# Editing a minibinder against a Desulfatibacillum dehydratase medium subunit

Target, the dehydratase medium subunit from Desulfatibacillum: MGSPLLQVAQKPAVYLVVLGEAPDWFVQALENGLEEEGIPCERRDSQENDAVLAASQAAKASRINVGLSVKAAAGGAITGVVLHHRDLPEKRPLFHLTWEEVSTESLNRLGRNAARLVKGNPFIMDTADTAGPCGDSGTKDKLN

Starting binder, 82 residues: SKRRAAEAALRSLDEILRAARRAGGFTPAVRRAVARFVERAAREVPFDGDELETLRFLRRMFRRNPSFFYAIKRYFRELRDA

Folding the sequences together gives this model.
């Protein structure tokens, strides 16, 4: 019989799987985004080599249904960063950043959006993502 | 084609967003317009099964929080660009 604290100590957390040897400062940017939004993040091991599948498994294992993955190639270049949800089809993550999109800023934003997905808060989106058609002046903020 | 259907869907989503801005938010009428859009898109866009399931997930998220409107719009941009 484990102690009551050990049985209750499994806190809800977004699970993060790091595949390969990603530079710590990129992974920390992602984790900092979650911390800024007040949602705990825990690293988990995975047998998967694919970032999308690893994030899906992480989401399914998470008590709050959200999983993240970071994949690095040999030499540490980040090739994919995935935000997934337990209820999404395994091969269709909510966000999948490619190597061209990766930066400390985009990783921080994705971490914040993972937390916002947990809380049901509005996503942080690029201006292009929230822009209407040409001529939609004066409205640049997301609606809620 | 899927690209052409996604382009038409994006135009519809932009019309709904303009209506939301005029109304000052995602009012019940605007939310009903989004629901009708999703039902129409499910019939008219040649989704595979996983794509349709993803759209239905995003609809559920939108019903809980209108911020997921932008996730729906991004999804159709991805379909257009695939």

The site on the target includes strand residues H85, L94 and F95, a loop carrying D87, L88, P89 and R92, and the stretch from L117 to P133, which includes nonpolar P122, F123 and M125. The binder meets it mainly with helices 3 and 4.

All structures and binding outcomes here are computed predictions, not measurements. Each trial edits the best design so far, called the parent sequence, and is compared with it.

## Trial 1: T54V and F68R

T54V with F68R seems to leave predicted affinity intact. In binder helix 3, valine keeps threonine's contact with target L88 and also reaches P89 and R92. In helix 4, R68 stays against target F123, as the phenylalanine did, while adding G120 and hydrogen bonds to the backbones of R116 and N121. The extra contacts bring no net benefit, perhaps because burying a charge has a cost. Neither edit is kept.

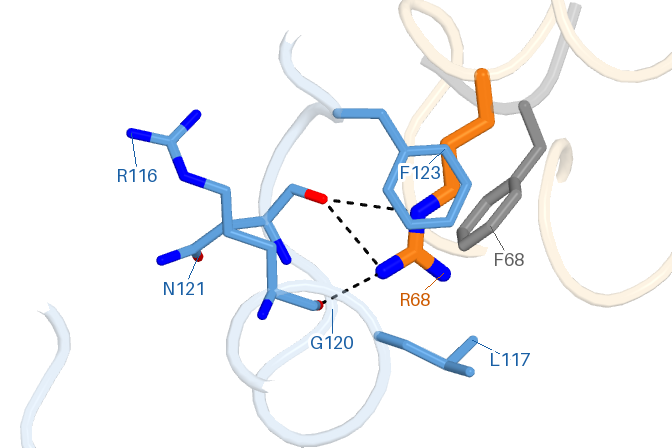
F68R near target R116, L117, G120, N121 and F123, with the old side chain gray, the new one orange and target residues blue. Each close-up shows one of several predicted models, with close polar atoms joined by dashes; only those that persist from model to model count as bonds in the text.

## Trial 2: F57I

F57I leaves the design a much weaker predicted binder. The ring of binder F57, in helix 3, lies against target H85, D87 and L88, whereas isoleucine only grazes D87. The binder shifts, gaining contacts through M61 and F68 but losing those of T54 and A71. Hydrophobicity alone appears insufficient here, and a broad, flat ring probably suits this surface better. F57 stays.

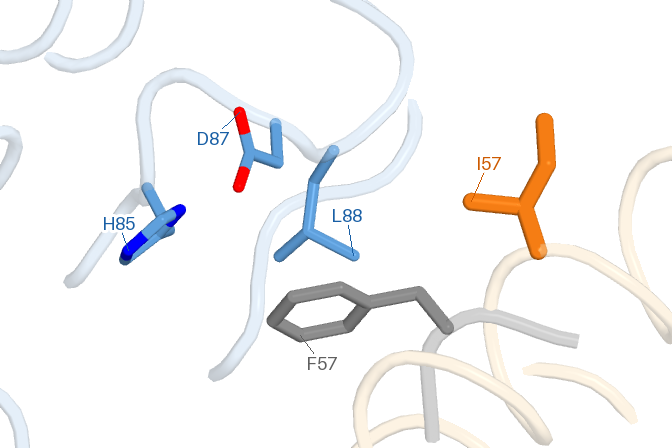
F57I beside target H85, D87 and L88.

## Trial 3: A71Q

A71Q comes out stronger than the parent sequence in predicted binding. Alanine in helix 4 touches only target F123, while the longer glutamine also reaches F95. The binder repositions, forming a hydrogen bond from its N65 to the target's N121 backbone and giving up the salt bridge from its R77 to target D129. Reaching F95 may account for the gain, though the repositioning could contribute. A71Q is carried forward.

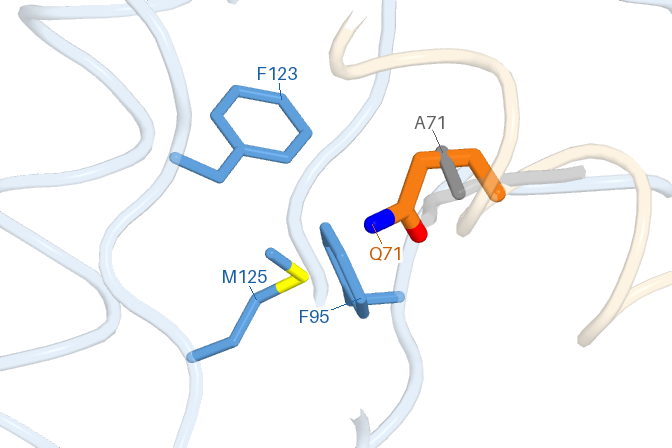
A71Q with target F95, F123 and M125.

## Trial 4: S67T and Q71A

The complex with the S67T and Q71A variant is predicted to be far less tight than that of the parent sequence. Binder S67, early in helix 4, rests on target P122, while threonine here only brushes F123. Alanine at 71 loses glutamine's hold on both target F95 and F123. Undoing the previous gain probably hurts, but the two edits' shares cannot be separated. Both are dropped.

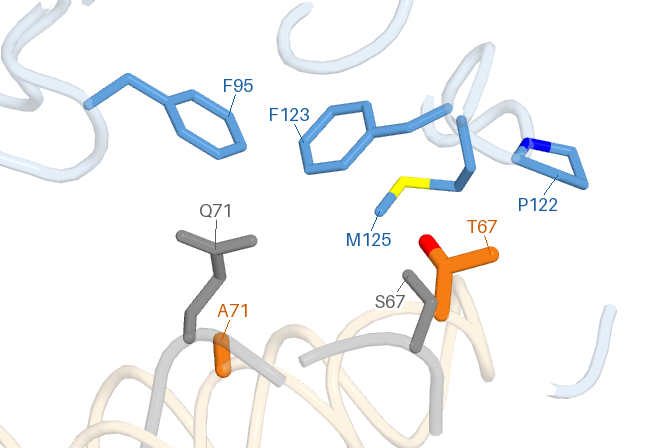
S67T and Q71A with target F95, P122, F123 and M125.

## Trial 5: Y70S

The binder with Y70S is a weaker predicted hit than the parent sequence. Its helix 4 tyrosine covers target M125 and T130 and hydrogen-bonds to the D141 backbone. Serine makes no lasting contact. It still has a hydroxyl, but presumably lacks the reach and surface of the ring. Y70 stays.

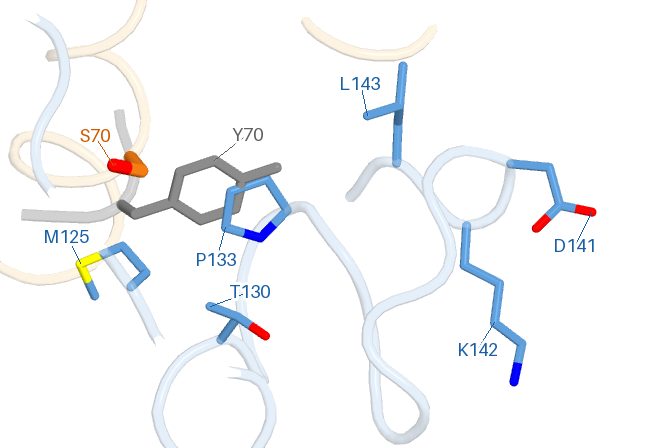
Y70S with target M125, T130, P133, D141, K142 and L143.

## Trial 6: F57S and Y70A

In the F57S and Y70A variant, binding is predicted to be much weaker than in the parent sequence. The edits remove the ring facing target H85, D87 and L88 and the ring covering M125 and T130. The binder can no longer be placed reliably, so its new contacts are unknown. Earlier single edits suggest that both losses matter. Neither edit is kept.

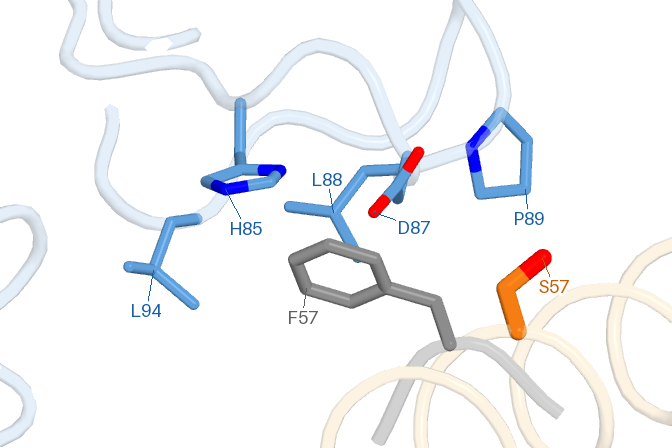
F57S with target H85, D87, L88, P89 and L94.

## Trial 7: D50Y

D50Y seems to diminish predicted affinity sharply. Binder D50, in helix 3, sits against target P89, which tyrosine hardly reaches. Target R92 also changes its salt-bridge partner from binder E51 to E78. A bulky ring may fit this loop poorly, and losing a negative charge near R92 may add to the cost. D50 stays.

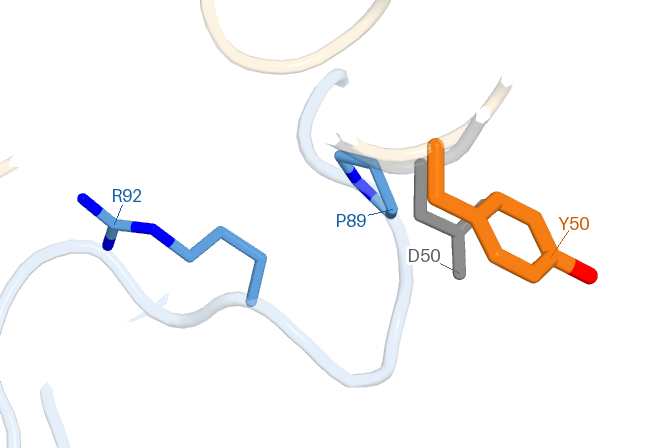
D50Y beside target P89 and R92.

## Trial 8: A20W and F57S

A20W with F57S leaves the design a far weaker predicted binder. Binder A20, in helix 1, has only a glancing contact with target L143, while F57 covers H85, D87 and L88. The variant has no dependable placement on the target. F57S is the likelier cause, since every replacement of F57 has fared badly, but the tryptophan's own effect is unknown. Both edits are dropped.

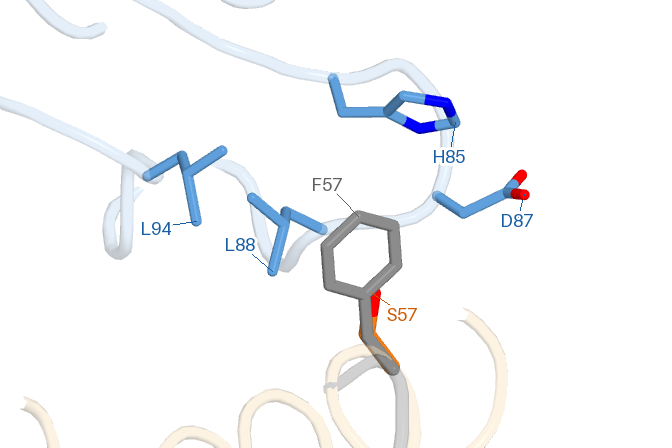
F57S with target H85, D87, L88 and L94, with the variant superimposed on the earlier design's position.

## Trial 9: P66E and Y75L

P66E with Y75L comes out stronger than the parent sequence in predicted binding. Both positions are in helix 4. Neither proline nor glutamate at 66 holds a target contact, and L75 only skims target R92, where tyrosine had no stable contact.

The larger changes are elsewhere. Binder T54 gains a hydrogen bond to target R92, binder E78 replaces E51 as that arginine's salt-bridge partner, and binder S67 meets target F123. The benefit may be indirect, through how helix 4 settles, and cannot be assigned to either edit. Both are carried forward.

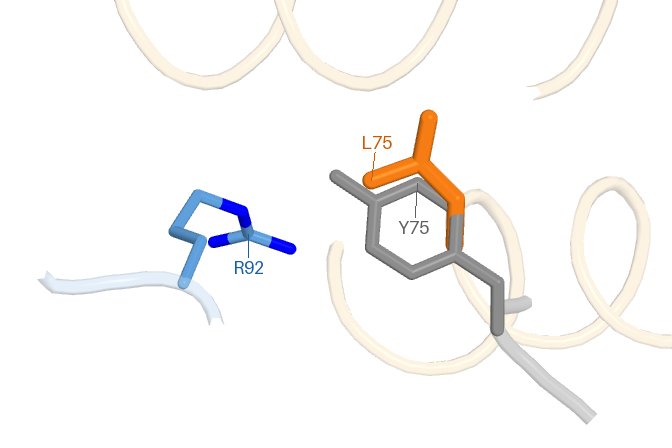
Y75L near target R92.

## Trial 10: D50E and R64Y

The complex with the D50E and R64Y variant is predicted to be less tight than that of the parent sequence. Both edits are in helix 3. Glutamate keeps aspartate's charge and its contact with target P89, and tyrosine at 64 grazes target G120 just as arginine did. These contacts do not explain the decline. Neither edit is kept.

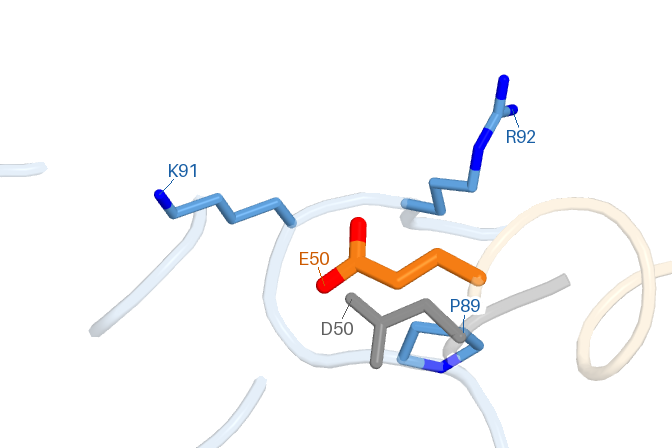
D50E with target P89, K91 and R92.

## Trial 11: L58F and S67T

The binder with L58F and S67T is a stronger predicted hit than the parent sequence. In helix 3, phenylalanine sits firmly against target L94, which leucine scarcely reached. Threonine at 67 keeps serine's contacts with target P122 and F123 and its hydrogen bond to the F123 backbone, and adds M125.

Both edits plausibly fill nonpolar space, though neither is tested alone. S67T also appeared in the much weaker variant of trial 4, alongside Q71A, so its effect may depend on its neighbors. Both edits are carried forward.

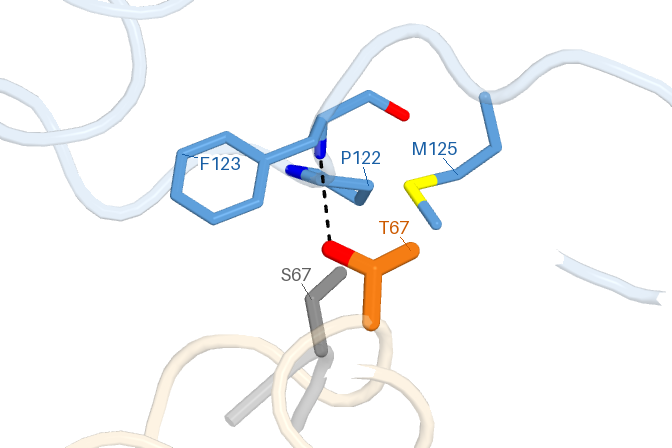
S67T with target P122, F123 and M125.

## Trial 12: T54E and F68Y

In the T54E and F68Y variant, binding is predicted to be weaker than in the parent sequence. Glutamate at 54 stays against target L88 and replaces threonine's hydrogen bond to R92 with a salt bridge. Binder F68 touches target L94, L117 and F123, but tyrosine retains only F123, and neighboring T67 loses its nonpolar contact with that residue. The lost hydrophobic contacts may outweigh the new charge pair, although either edit could be responsible. Both are dropped.

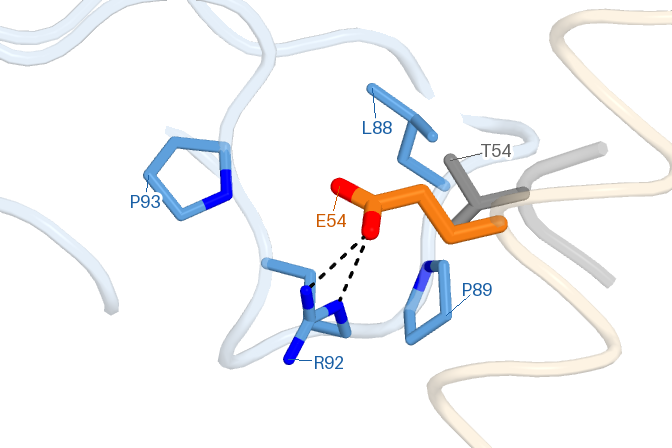
T54E with target L88, P89, R92 and P93.

## Trial 13: T67I

T67I seems to diminish predicted affinity greatly. Isoleucine still touches target F123 and M125, but the P122 contact and the hydrogen bond to the F123 backbone disappear, and the binder shifts. Serine and threonine can both make that bond, which suggests that this position needs a small side chain with a hydroxyl. T67 stays.

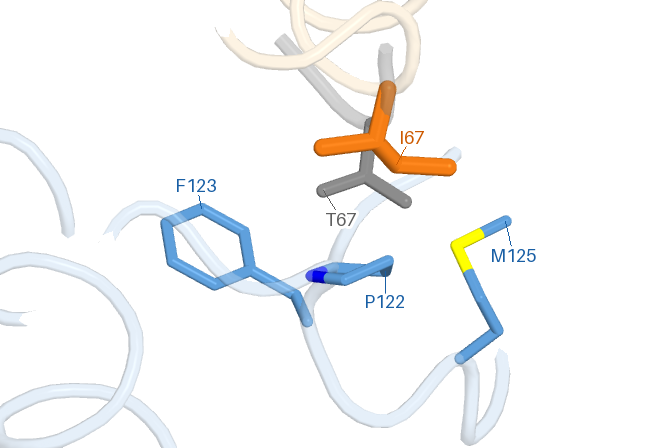
T67I with target P122, F123 and M125.

## Trial 14: D14N and Y70W

D14N with Y70W leaves the design about as good a predicted binder as before. In helix 1, aspartate rests on target P133, while asparagine only brushes P133 and C134. Tryptophan at 70 covers target M125 and T130 as tyrosine does. Set beside Y70S, this suggests that either large ring can serve there. The parent sequence is unchanged.

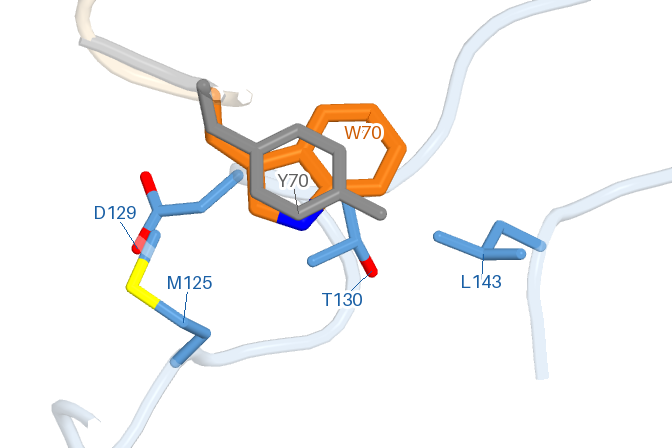
Y70W with target M125, D129, T130 and L143.

## Trial 15: F58M and Q71V

F58M with Q71V is roughly equivalent to the parent sequence in predicted binding. Methionine loses the contact that binder F58 makes with target L94. Valine keeps glutamine's contact with target F95 and adds F123, so position 71 apparently does not need an amide. The loss and gain may cancel, or both may be small. Neither edit is kept.

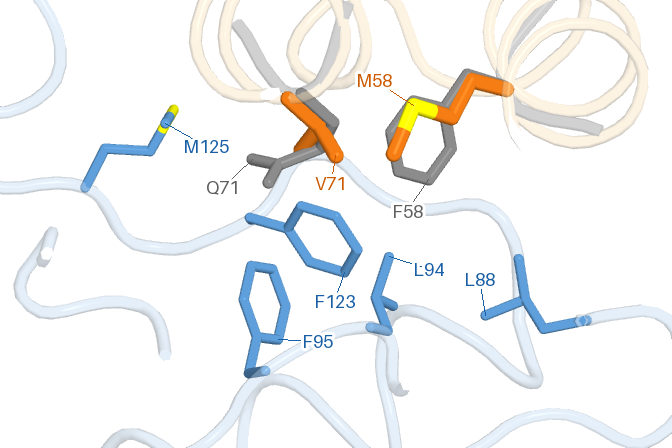
Q71V and F58M with target L88, L94, F95, F123 and M125.

## Trial 16: L17D and L75F

The complex with the L17D and L75F variant is predicted to be about as tight as that of the parent sequence. In helix 1, leucine's faint contact with target T130 gives way to aspartate's equally faint ones with A131, G132 and P133. Phenylalanine at 75 skims target R92 as leucine did. Binder E78 loses its salt bridge to R92 without evident cost, suggesting that this pair is dispensable. Neither edit is kept.

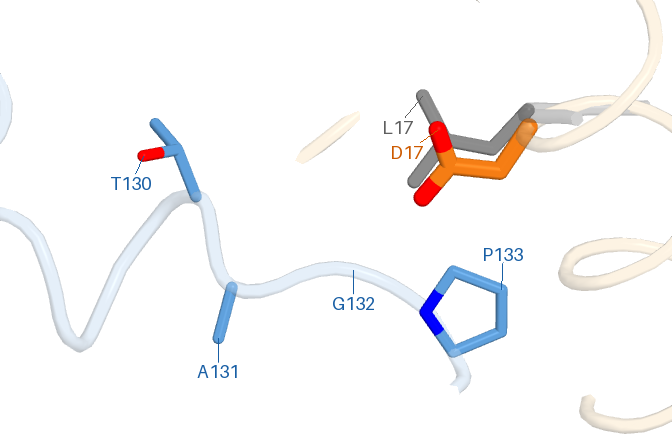
L17D near target T130, A131, G132 and P133.

## Trial 17: F58T and Q71W

The binder with F58T and Q71W is a weaker predicted hit than the parent sequence. Threonine at 58 loses the contact with target L94. Where glutamine touches F95, tryptophan spreads across target L94, F95, F123, M125 and P133 and hydrogen-bonds to the L94 backbone.

The binder shifts, however. Its R74 gains a hydrogen bond to the target's P93 backbone, while its T54 lies against R92 but loses both its hydrogen bond there and its L88 contact. The large ring may push helix 3 out of place, or the loss of F58 may loosen it. Both edits are dropped.

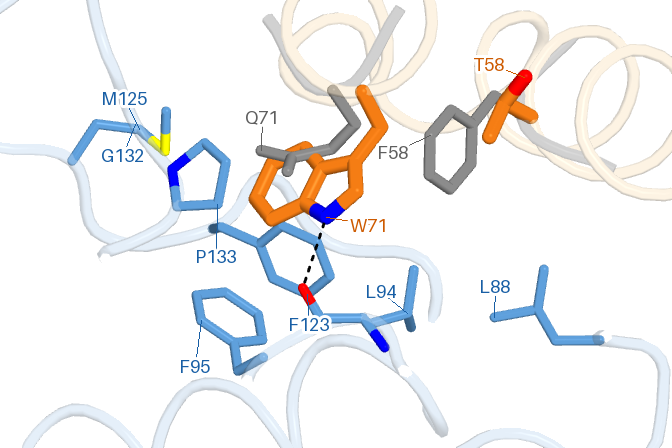
Q71W and F58T with target L88, L94, F95, F123, M125, G132 and P133.

## The final design

The best design comes from trial 11 and carries L58F, P66E, S67T, A71Q and Y75L. It is predicted to bind far better than the starting binder, with a confidently modeled interface.

Final sequence: SKRRAAEAALRSLDEILRAARRAGGFTPAVRRAVARFVERAAREVPFDGDELETLRFFRRMFRRNETFFYQIKRLFRELRDA

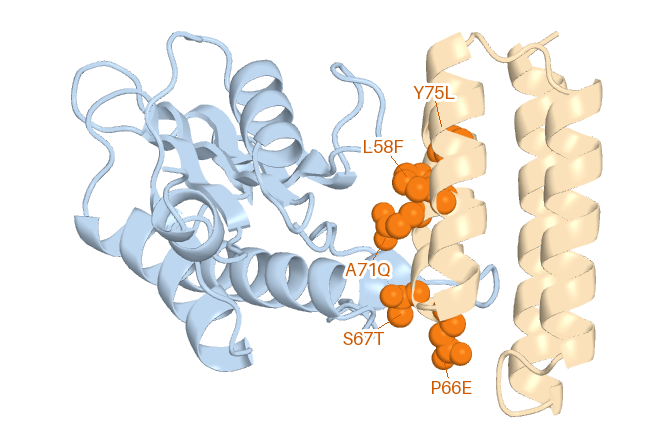
The whole final complex, with the target pale blue, the binder pale orange and side chains that differ from the start as orange spheres.

## What this target wants from a binder

On helix 3, the predictions favor phenylalanine at binder position 57, against target H85, D87 and L88. They also favor keeping D50 beside target P89 and T54 at L88 and R92. F58 usefully reaches target L94, although methionine is tolerated together with V71.

On helix 4, they favor a small hydroxyl side chain at 67, bonded to the target's F123 backbone, and a large aromatic at 70, over M125 and T130. Position 71 does best with a medium-sized residue that reaches target F95, such as glutamine or possibly valine. F68 fits the nonpolar patch of target L94, L117 and F123, though an arginine there was tolerated alongside V54 earlier on. E66 and L75 are favored as a pair, despite little direct contact.

The clearest things to avoid, by these predictions, are removing the ring at 57 or 70, placing tyrosine at 50, and replacing the hydroxyl residue at 67 with isoleucine. An added salt bridge or a larger side chain does not by itself predict tighter binding, particularly when neighboring contacts are lost.